Side-chain replacements in a minibinder designed against SecB

The starting design was a 77-residue minibinder that laid its first two helices and their connecting loop against a helix and an adjacent strand of the preprotein translocase subunit SecB from Paenibacillus. All structures and binding effects described here came from computation rather than measurement.

Target sequence: MLAQIQLTNYYISRINFKYTPESVEVDEKSLKIAHDIEFLENNLVKVIVKCSVGDETGLLLNVILVGEFKITRGNDADEEEIQELCENNTLAILFPYLRSAISDISLKANTQPIILPTINIYALIEDQKKAKKLEEELKQ

Starting binder sequence: SSYEMGKYELDALKEFLDAFRQGYMTPEVAQKFLDDHEAYLKELEAKFGDDPEFAELIDEFEEAIDEFEEAIEEASS

Structure prediction before any mutation:
């Protein structure tokens, strides 16, 4: 086995929720998901997922979800392989919890349900890779 | 609707179980997620346990929870 990642802990570090029932009609919810990966010492990785639903004119929900992962390395694993393993898998592992947490918040708030649409998480990951590559090219 | 939300939560539980079976989380994290969904099922039963529209959903949810519990036990033996 060259490398494996395991989620060892997760928590929500921030919830920001605003709802204005008298406000204007709320259009279809805009969904924005981004994540950052921090590689730490001792084969630990922290993944920070930021999710925004809605807009400022009506319902707005912002959530920061933190996932903590441990990397188990074989002798042949290199840093590039570990980085790609994390980039490709960590958001997908955390996403079911993110979906559930957002739904639960709307349920407890007694607002309209917030159900994230079915998304292709791997397509989202690929789009973020393209955006990062373009940003690096522009810096040169 | 509450039914659509319940199906959404059931799907999340099944996806997390699949990730657990692939080795992507520790049994402790898997148990934490399972406990949250057991709490969710209790709320669903309290509100909709007498509603025949929800009967199949509740049965599927219970079955998925049992499957997840078995998977955690197998990984711990």
């Amino acid at each position: 086995m060259l490398a494996q990642i395991q989620l060892t802990n997760y928590y929500i570090s921030r919830i920001n929720f605003k709802y204005t029932p008298e406000s204007v009609e709320v259009d279809e919810k805009s969904l924005k998901i981004a994540h950052d990966i921090e590689f730490l010492e001792n084969n630990l990785v922290k993944v920070i997922v930021k999710c925004s639903v809605g807009d400022e004119t009506g319902l707005l929900l912002n959530v920061i979800l933190v996932g903590e992962f441990k990397i188990t390395r074989g002798n042949d694993a290199d840093e590039e392989e570990i980085q790609e393993l994390c980039e490709n898998n960590t958001l997908a592992i955390l996403f079911p919890y993110l979906r559930s947490a957002i739904s639960d918040i709307s349920l407890k708030a007694n607002t309209q349900p917030i159900i994230l649409p079915t998304i292709n998480i791997y397509a989202l990951i690929e789009d973020q890779k393209k955006a990062k590559k373009l940003e690096e090219e522009l810096k040169q | 609707s509450s039914y659509e939300m319940g199906k959404y939560e059931l799907d999340a539980l099944k996806e997390f179980l699949d990730a657990f079976r692939q080795g992507y989380m520790t049994p402790e994290v898997a148990q934490k997620f399972l406990d949250d969904h057991e709490a969710y099922l209790k709320e669903l039963e309290a509100k909709f346990g007498d509603d025949p529209e929800f009967a199949e959903l509740i049965d599927e949810f219970e079955e998925a929870i049992d499957e997840f519990e078995e998977a955690i036990e197998e990984a711990s033996s």

On the binder's first helix, Ala12, Glu15 and Phe16 gathered around target Pro96, and Glu15 formed a salt bridge with target Arg99. Binder loop residues Tyr24 and Thr26 paired their backbones with that of Leu7 in the target strand. From the binder's second helix, Val29, Lys32 and Phe33 met target Tyr10, while Glu43 formed a salt bridge with target Lys108. Each step altered the binder and was compared with the working design, meaning the best design up to that point.

Step 1 examined p.Ala12Phe, which was predicted to reduce binding. Alanine had rested against target Pro96, whereas the variant could not be placed reliably on the target. A rigid aromatic ring was probably too large for the space between the helices. The starting design was retained.

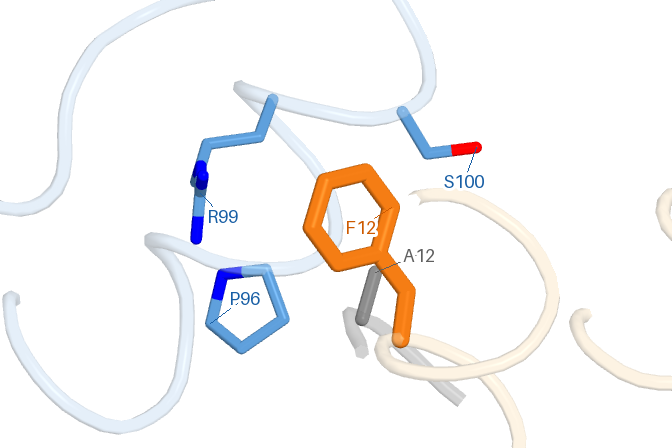
The p.Ala12Phe site with target Pro96, Arg99 and Ser100, showing the old side chain in gray, the new one in orange and target residues in blue. Here and below, any dashes link polar atoms that lie close in one sampled model; the description keeps to bonds found in a majority of the models.

In step 2, with p.Met5Ala in place, the modelled binder appeared to match the working design. Methionine, early in the first helix, had reached target Leu107 and Pro113, and alanine kept only the proline contact. The longer reach seemed dispensable, but shortening it offered no gain, so Met5 stayed.

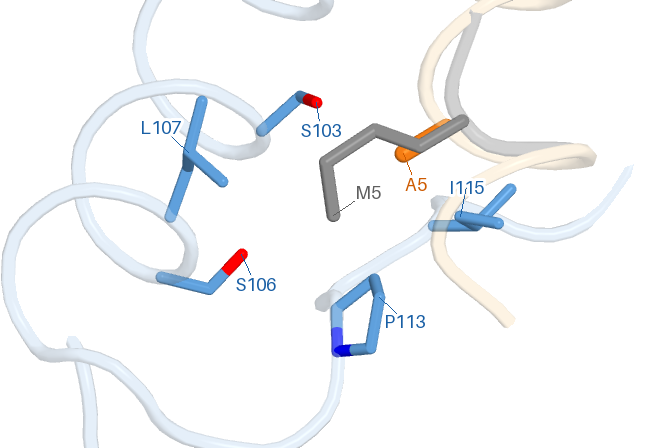
The p.Met5Ala site with target Ser103, Leu107, Pro113 and Ile115.

Once p.Glu9Gln, p.Phe16Leu, p.Tyr24Asn and p.Lys32Arg were combined in step 3, binding was expected to increase relative to the working design. Binder Glu9 had held a negative charge near target Asp104. Neutral glutamine hydrogen-bonded to that aspartate and to the backbone of target Ser100, while keeping the bonds to target Ser100 and Ser103. Binder Leu16 preserved the contact with target Pro96.

At the strand, binder Asn24 added a hydrogen bond to the backbone of target Ile5, and binder Arg32 added one to target Asn9. Binder Phe33 gained contact with target Leu7 but lost its backbone bond to target Tyr10. Relief of charge repulsion and the new bonds were plausible contributors, although no single replacement could be credited. All four were carried forward.

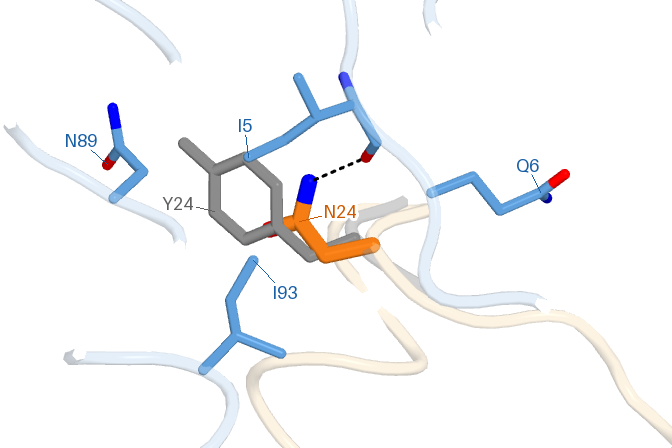
The p.Tyr24Asn site with target Ile5, Gln6, Asn89 and Ile93.

For step 4, calculations indicated that p.Phe33Lys strongly disfavored complex formation. Phenylalanine had nestled among target Leu7, Tyr10 and Tyr97, where strand and helix meet, and no dependable bound arrangement emerged with lysine. The likely cause was the cost of burying a charge in this hydrophobic patch. Phe33 was kept.

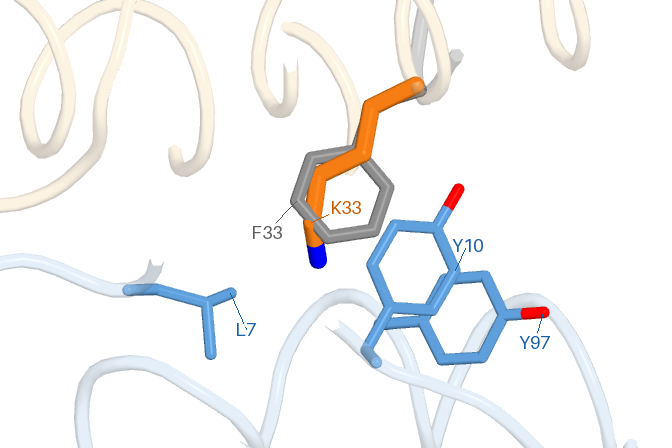
The p.Phe33Lys site with target Leu7, Tyr10 and Tyr97.

The predicted effect of p.Tyr8Gln, in step 5, was to strengthen binding. Tyrosine had extended from the first helix across target Arg99, Ser103, Ile115 and Leu116. Glutamine retained only the Arg99 contact and the hydrogen bond to the Leu116 backbone, while binder His37 gained a bond to target Ser100. The smaller side chain may have let the helices settle together better, though the contacts alone did not establish this. Gln8 entered the working design.

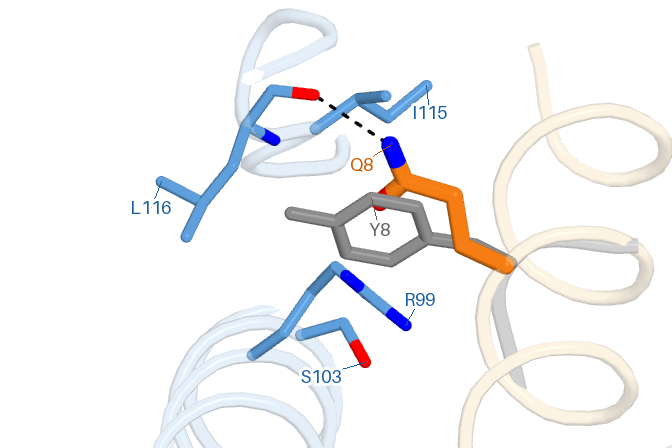
The p.Tyr8Gln site with target Arg99, Ser103, Ile115 and Leu116.

The binder with p.Ala12Asp, in step 6, was computed to be comparable to the working design. Aspartate kept alanine's contact with target Pro96 and added a salt bridge to target Arg99 and hydrogen bonds to target Ser100. Stripping water from the carboxylate may have cost as much as these interactions returned. Ala12 remained.

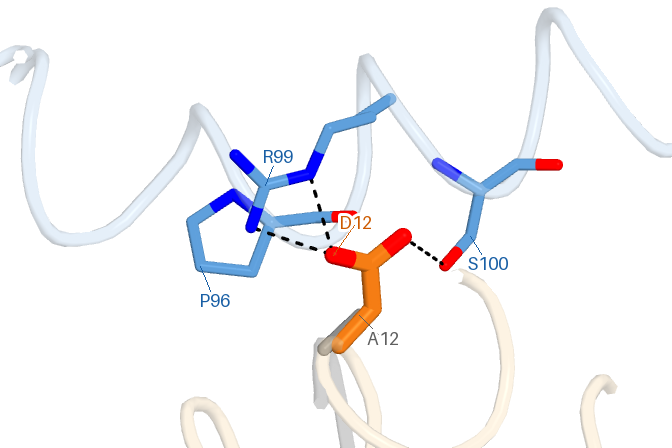
The p.Ala12Asp site with target Pro96, Arg99 and Ser100.

Step 7 examined p.Phe33Leu, and the prediction was essentially unchanged binding. Leucine lost the contact with target Leu7 but still lay against target Tyr10 and Tyr97. Set beside the lysine result, this suggested that the position needed hydrophobic character more than an aromatic ring. The replacement was not adopted.

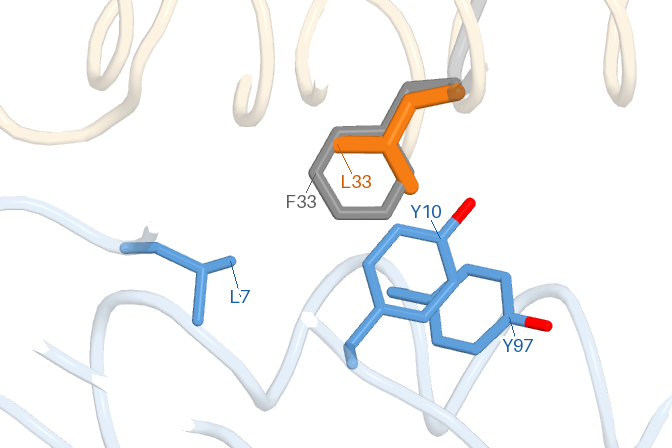
The p.Phe33Leu site with target Leu7, Tyr10 and Tyr97.

In step 8, with p.Gln9Met, p.Asn24Tyr, p.Arg32Ile and p.Lys47Thr in place, the modelled binder appeared to fall far short of the working design. Binder Gln9 had hydrogen-bonded to target Ser100 and Ser103, Asn24 to the target Ile5 backbone, and Arg32 to target Asn9 and Tyr10. Binder Lys47 had leaned on target Leu107. The variant had no trustworthy placement, perhaps because methionine and isoleucine could not supply the side-chain hydrogen bonds, but the four effects were inseparable. None was kept.

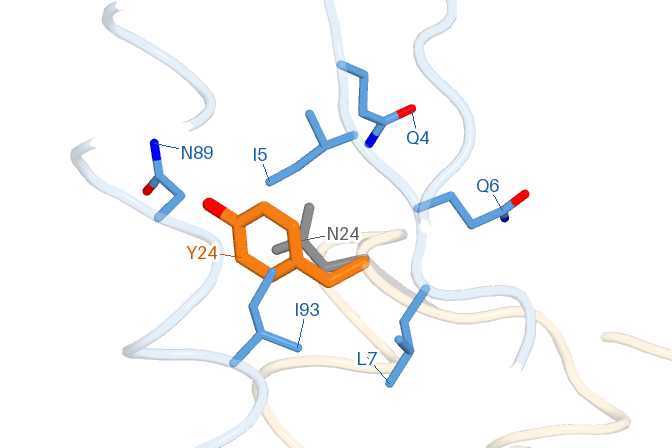
The p.Asn24Tyr site with target Gln4 to Leu7, Asn89 and Ile93, the variant superimposed on the earlier design's pose.

Once p.Gln8Ala and p.Leu16Gln were introduced in step 9, binding was expected to stay level with the working design. Binder Ala8 only grazed target Arg99 and Ile115 and lacked the bond to target Leu116, while binder Gln16 still met target Pro96. Hydrogen bonds from binder Gln9 to target Ser103 and from binder His37 to target Ser100 also disappeared. Either these bonds mattered little or the replacements offset each other. The working design was unchanged.

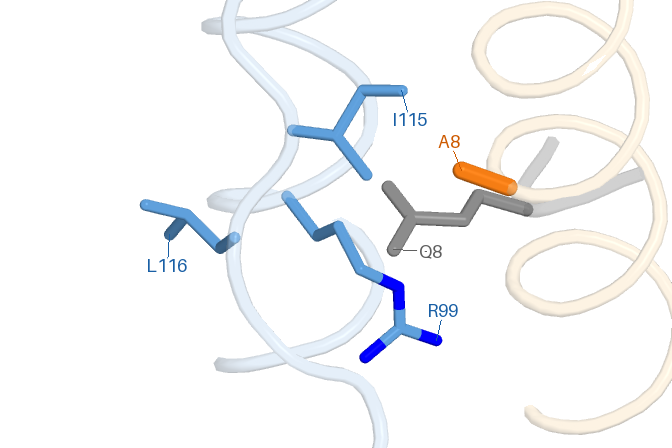
The p.Gln8Ala site with target Arg99, Ile115 and Leu116.

For step 10, calculations indicated that p.Met5Gln, p.Asp11Gln, p.Thr26Ile and p.Arg32Gln together greatly disfavored complex formation. The binder took up a different position, in which neither Gln5 nor Gln11 touched the target consistently. Its residue 26 exchanged backbone pairing with target Leu7 for a bond to target Asn89, and its residue 32 left target Asn9 and Tyr10 to brush target Pro96. The hold on the strand seemed to have been lost, through no individually identifiable replacement. The set was discarded.

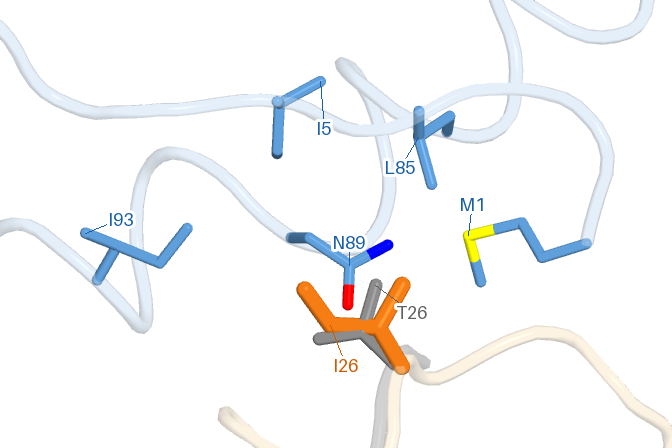
The p.Thr26Ile site with target Ile5, Leu85, Asn89 and Ile93, the old binder superimposed on the new pose.

The predicted effect of p.Arg32Trp, in step 11, was to weaken binding severely. Arginine had lain along target Tyr10 while hydrogen-bonding to its backbone and to target Asn9. With tryptophan, the complex could not be modelled with confidence. This step isolated position 32 and suggested that a bulky ring could not stand in for a flexible, positively charged hydrogen-bond donor. Arg32 was retained.

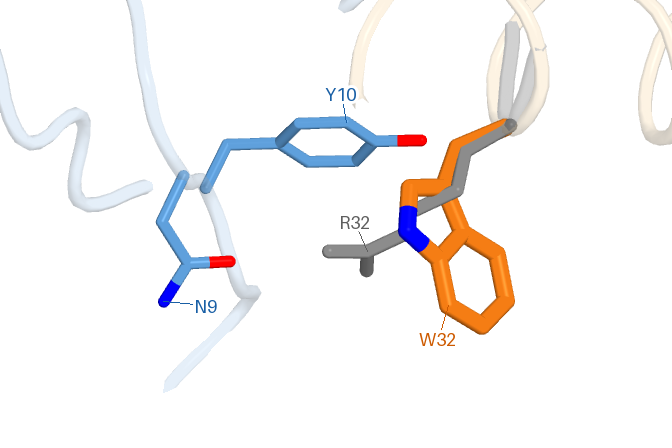
The p.Arg32Trp site with target Asn9 and Tyr10, the variant superimposed on the earlier design's pose.

The binder with p.His37Phe, in step 12, was computed to bind more strongly than the working design. On the second helix, histidine's hydrogen bond to target Ser100 gave way to nonpolar contact with the same residue, and binder Gln9 lost its bond to target Ser103. A hydrophobic ring may have covered this part of the target helix at a lower desolvation cost. Phe37 was carried forward.

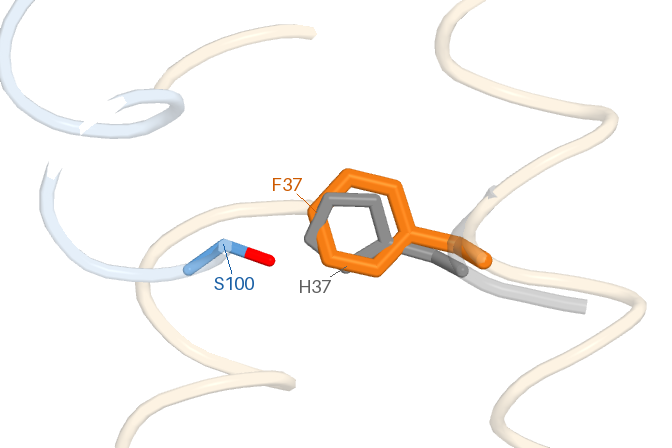
The p.His37Phe site with target Ser100.

Step 13 examined p.Ala12Asp in the new background, where it was predicted to make little difference to binding. Aspartate again reached beyond target Pro96, forming a salt bridge with target Arg99 and a bond to the target Ser100 backbone. Binder Met5 and Lys47 gained contacts with target Ile115 and Leu107, respectively, but binder Gln8 lost its bond to target Leu116. The added contacts again brought no net benefit, and Ala12 stayed.

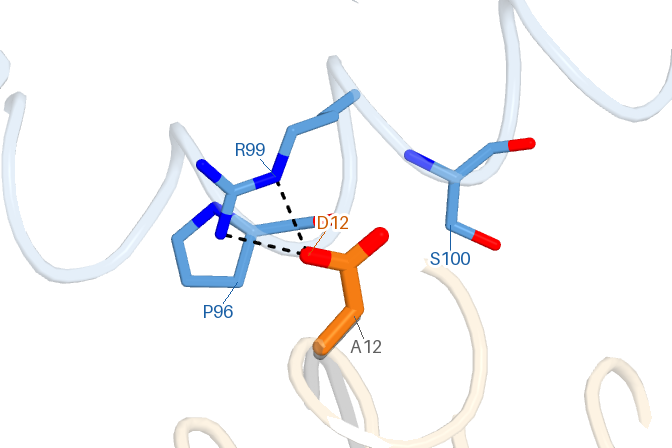
The p.Ala12Asp site beside target Pro96, Arg99 and Ser100.

In step 14, with p.Arg32Ser in place, the modelled binder appeared to underperform the working design by a wide margin. The interactions with target Asn9 and Tyr10 vanished, leaving a glancing contact with target Pro96. Because a small polar residue had now fared poorly too, excess bulk could not be the whole explanation, and arginine's reach and charged, hydrogen-bonding tip probably mattered. Arg32 was again kept.

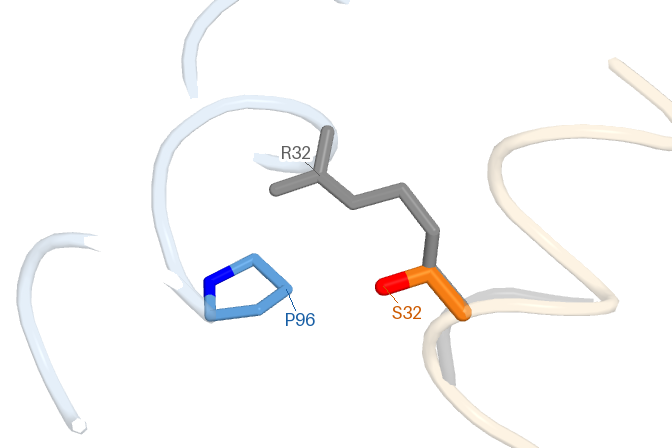
The p.Arg32Ser site with target Pro96, the old binder superimposed on the new pose.

Once p.Asn24Phe and p.Asp36His were combined in step 15, binding was expected to rise above that of the working design. In the binder loop, Phe24 traded a hydrogen bond to target Ile5 for hydrophobic contact with it, still touching target Ile93 and pairing with the target Leu7 backbone. On the binder's second helix, Asp36 had scarcely reached target Tyr10 and Tyr97, whereas His36 lay against target Tyr97 and Asp104 and hydrogen-bonded to target Ser100. Binder Gln9 lost its bond to target Asp104. Covering the isoleucines and removing a negative charge near that aspartate could each have helped, but neither replacement was tested alone. Both were adopted.

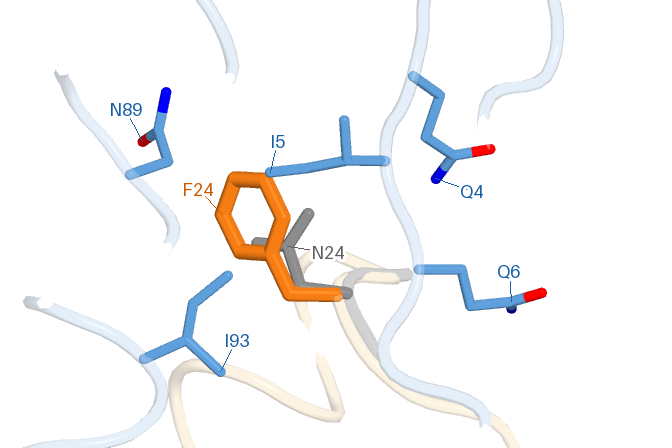
The p.Asn24Phe site with target Gln4, Ile5, Gln6, Asn89 and Ile93.

For step 16, calculations indicated that p.Lys47Arg was roughly neutral toward complex formation. Arginine, far along the second helix, kept the contact with target Leu107 and added a hydrogen bond to target Asn110. Binder Glu43 meanwhile lost its salt bridge to target Lys108, which may have cancelled the gain. Lys47 remained.

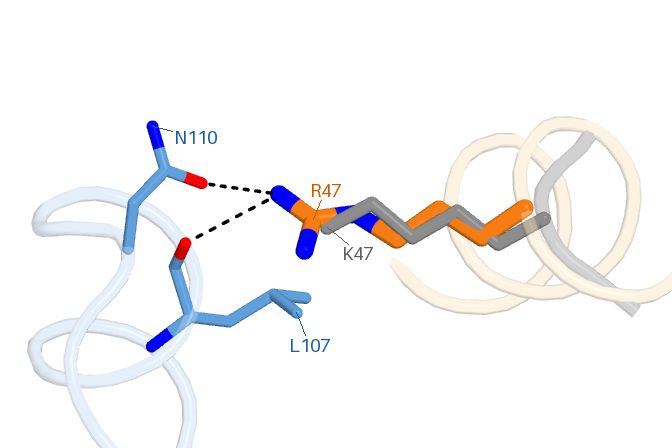
The p.Lys47Arg site with target Leu107 and Asn110.

The predicted effect of p.Met25Thr, p.Thr26Lys, p.Phe37Glu and p.Glu43Leu, in step 17, was to weaken binding greatly. Binder Thr25 stayed peripheral and Lys26 preserved the strand contacts, although binder Phe24 slipped off target Ile5. Binder Glu37 replaced the ring's contact with target Ser100 by a hydrogen bond, and binder Leu43 touched target Lys108 without a salt bridge. A partly buried charge at position 37 and the missing ion pair were plausible but unseparated causes. None of the four was retained.

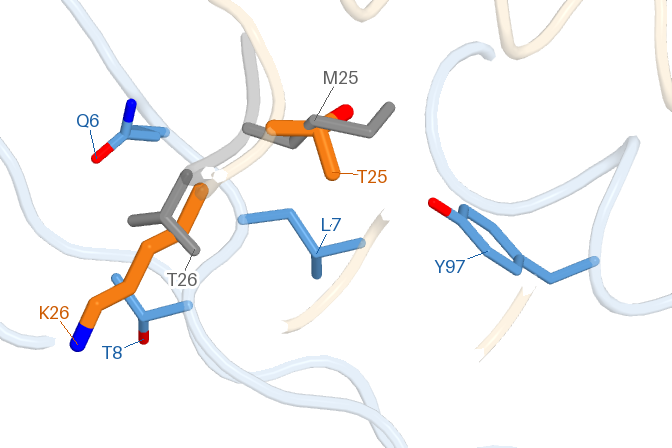
The p.Thr26Lys and p.Met25Thr sites with target Gln6, Leu7, Thr8 and Tyr97.

The best design overall came from step 15. It differed from the start by p.Tyr8Gln, p.Glu9Gln, p.Phe16Leu, p.Tyr24Phe, p.Lys32Arg, p.Asp36His and p.His37Phe, and was predicted to bind far better, with a confidently modelled interface.

Final binder sequence: SSYEMGKQQLDALKELLDAFRQGFMTPEVAQRFLDHFEAYLKELEAKFGDDPEFAELIDEFEEAIDEFEEAIEEASS

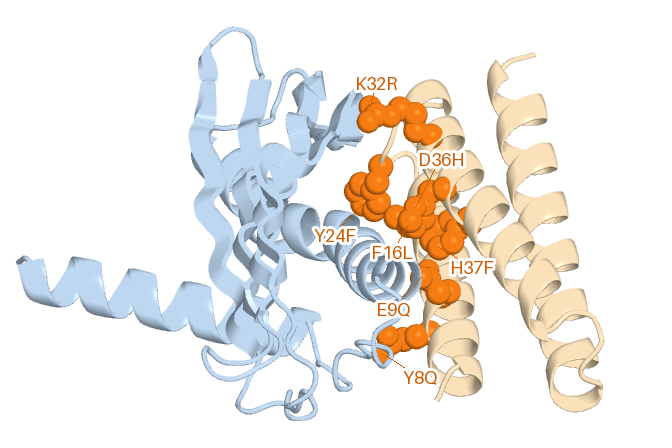
The whole final complex, with the target in pale blue, the binder in pale orange and side chains that differ from the start as orange spheres.

Taken together, the predictions favored a binder that held the target's strand and helix at once. The clearest preferences were arginine at binder position 32, engaging target Asn9 and Tyr10, and a hydrophobic residue at 33, either phenylalanine or leucine, against target Tyr10 and Tyr97. Backbone pairing of binder residues 24 and 26 with target Leu7 persisted through every improvement. Along the target helix, the predictions preferred phenylalanine over histidine at binder position 37, glutamine over tyrosine at 8, and a small residue at 12. Binder Gln9, Leu16, Phe24 and His36 were supported only in combinations, which were consistent with covering target Ile5 and Ile93 and keeping acidic groups away from target Asp104.

The predictions argued against replacing binder Arg32 with a short or aromatic side chain, placing lysine at 33 or a large ring at 12, and, less certainly, introducing a charge at 37 or removing the one at 43. Extra polar contacts from binder positions 12 and 47 were tolerated but gave no predicted gain in binding.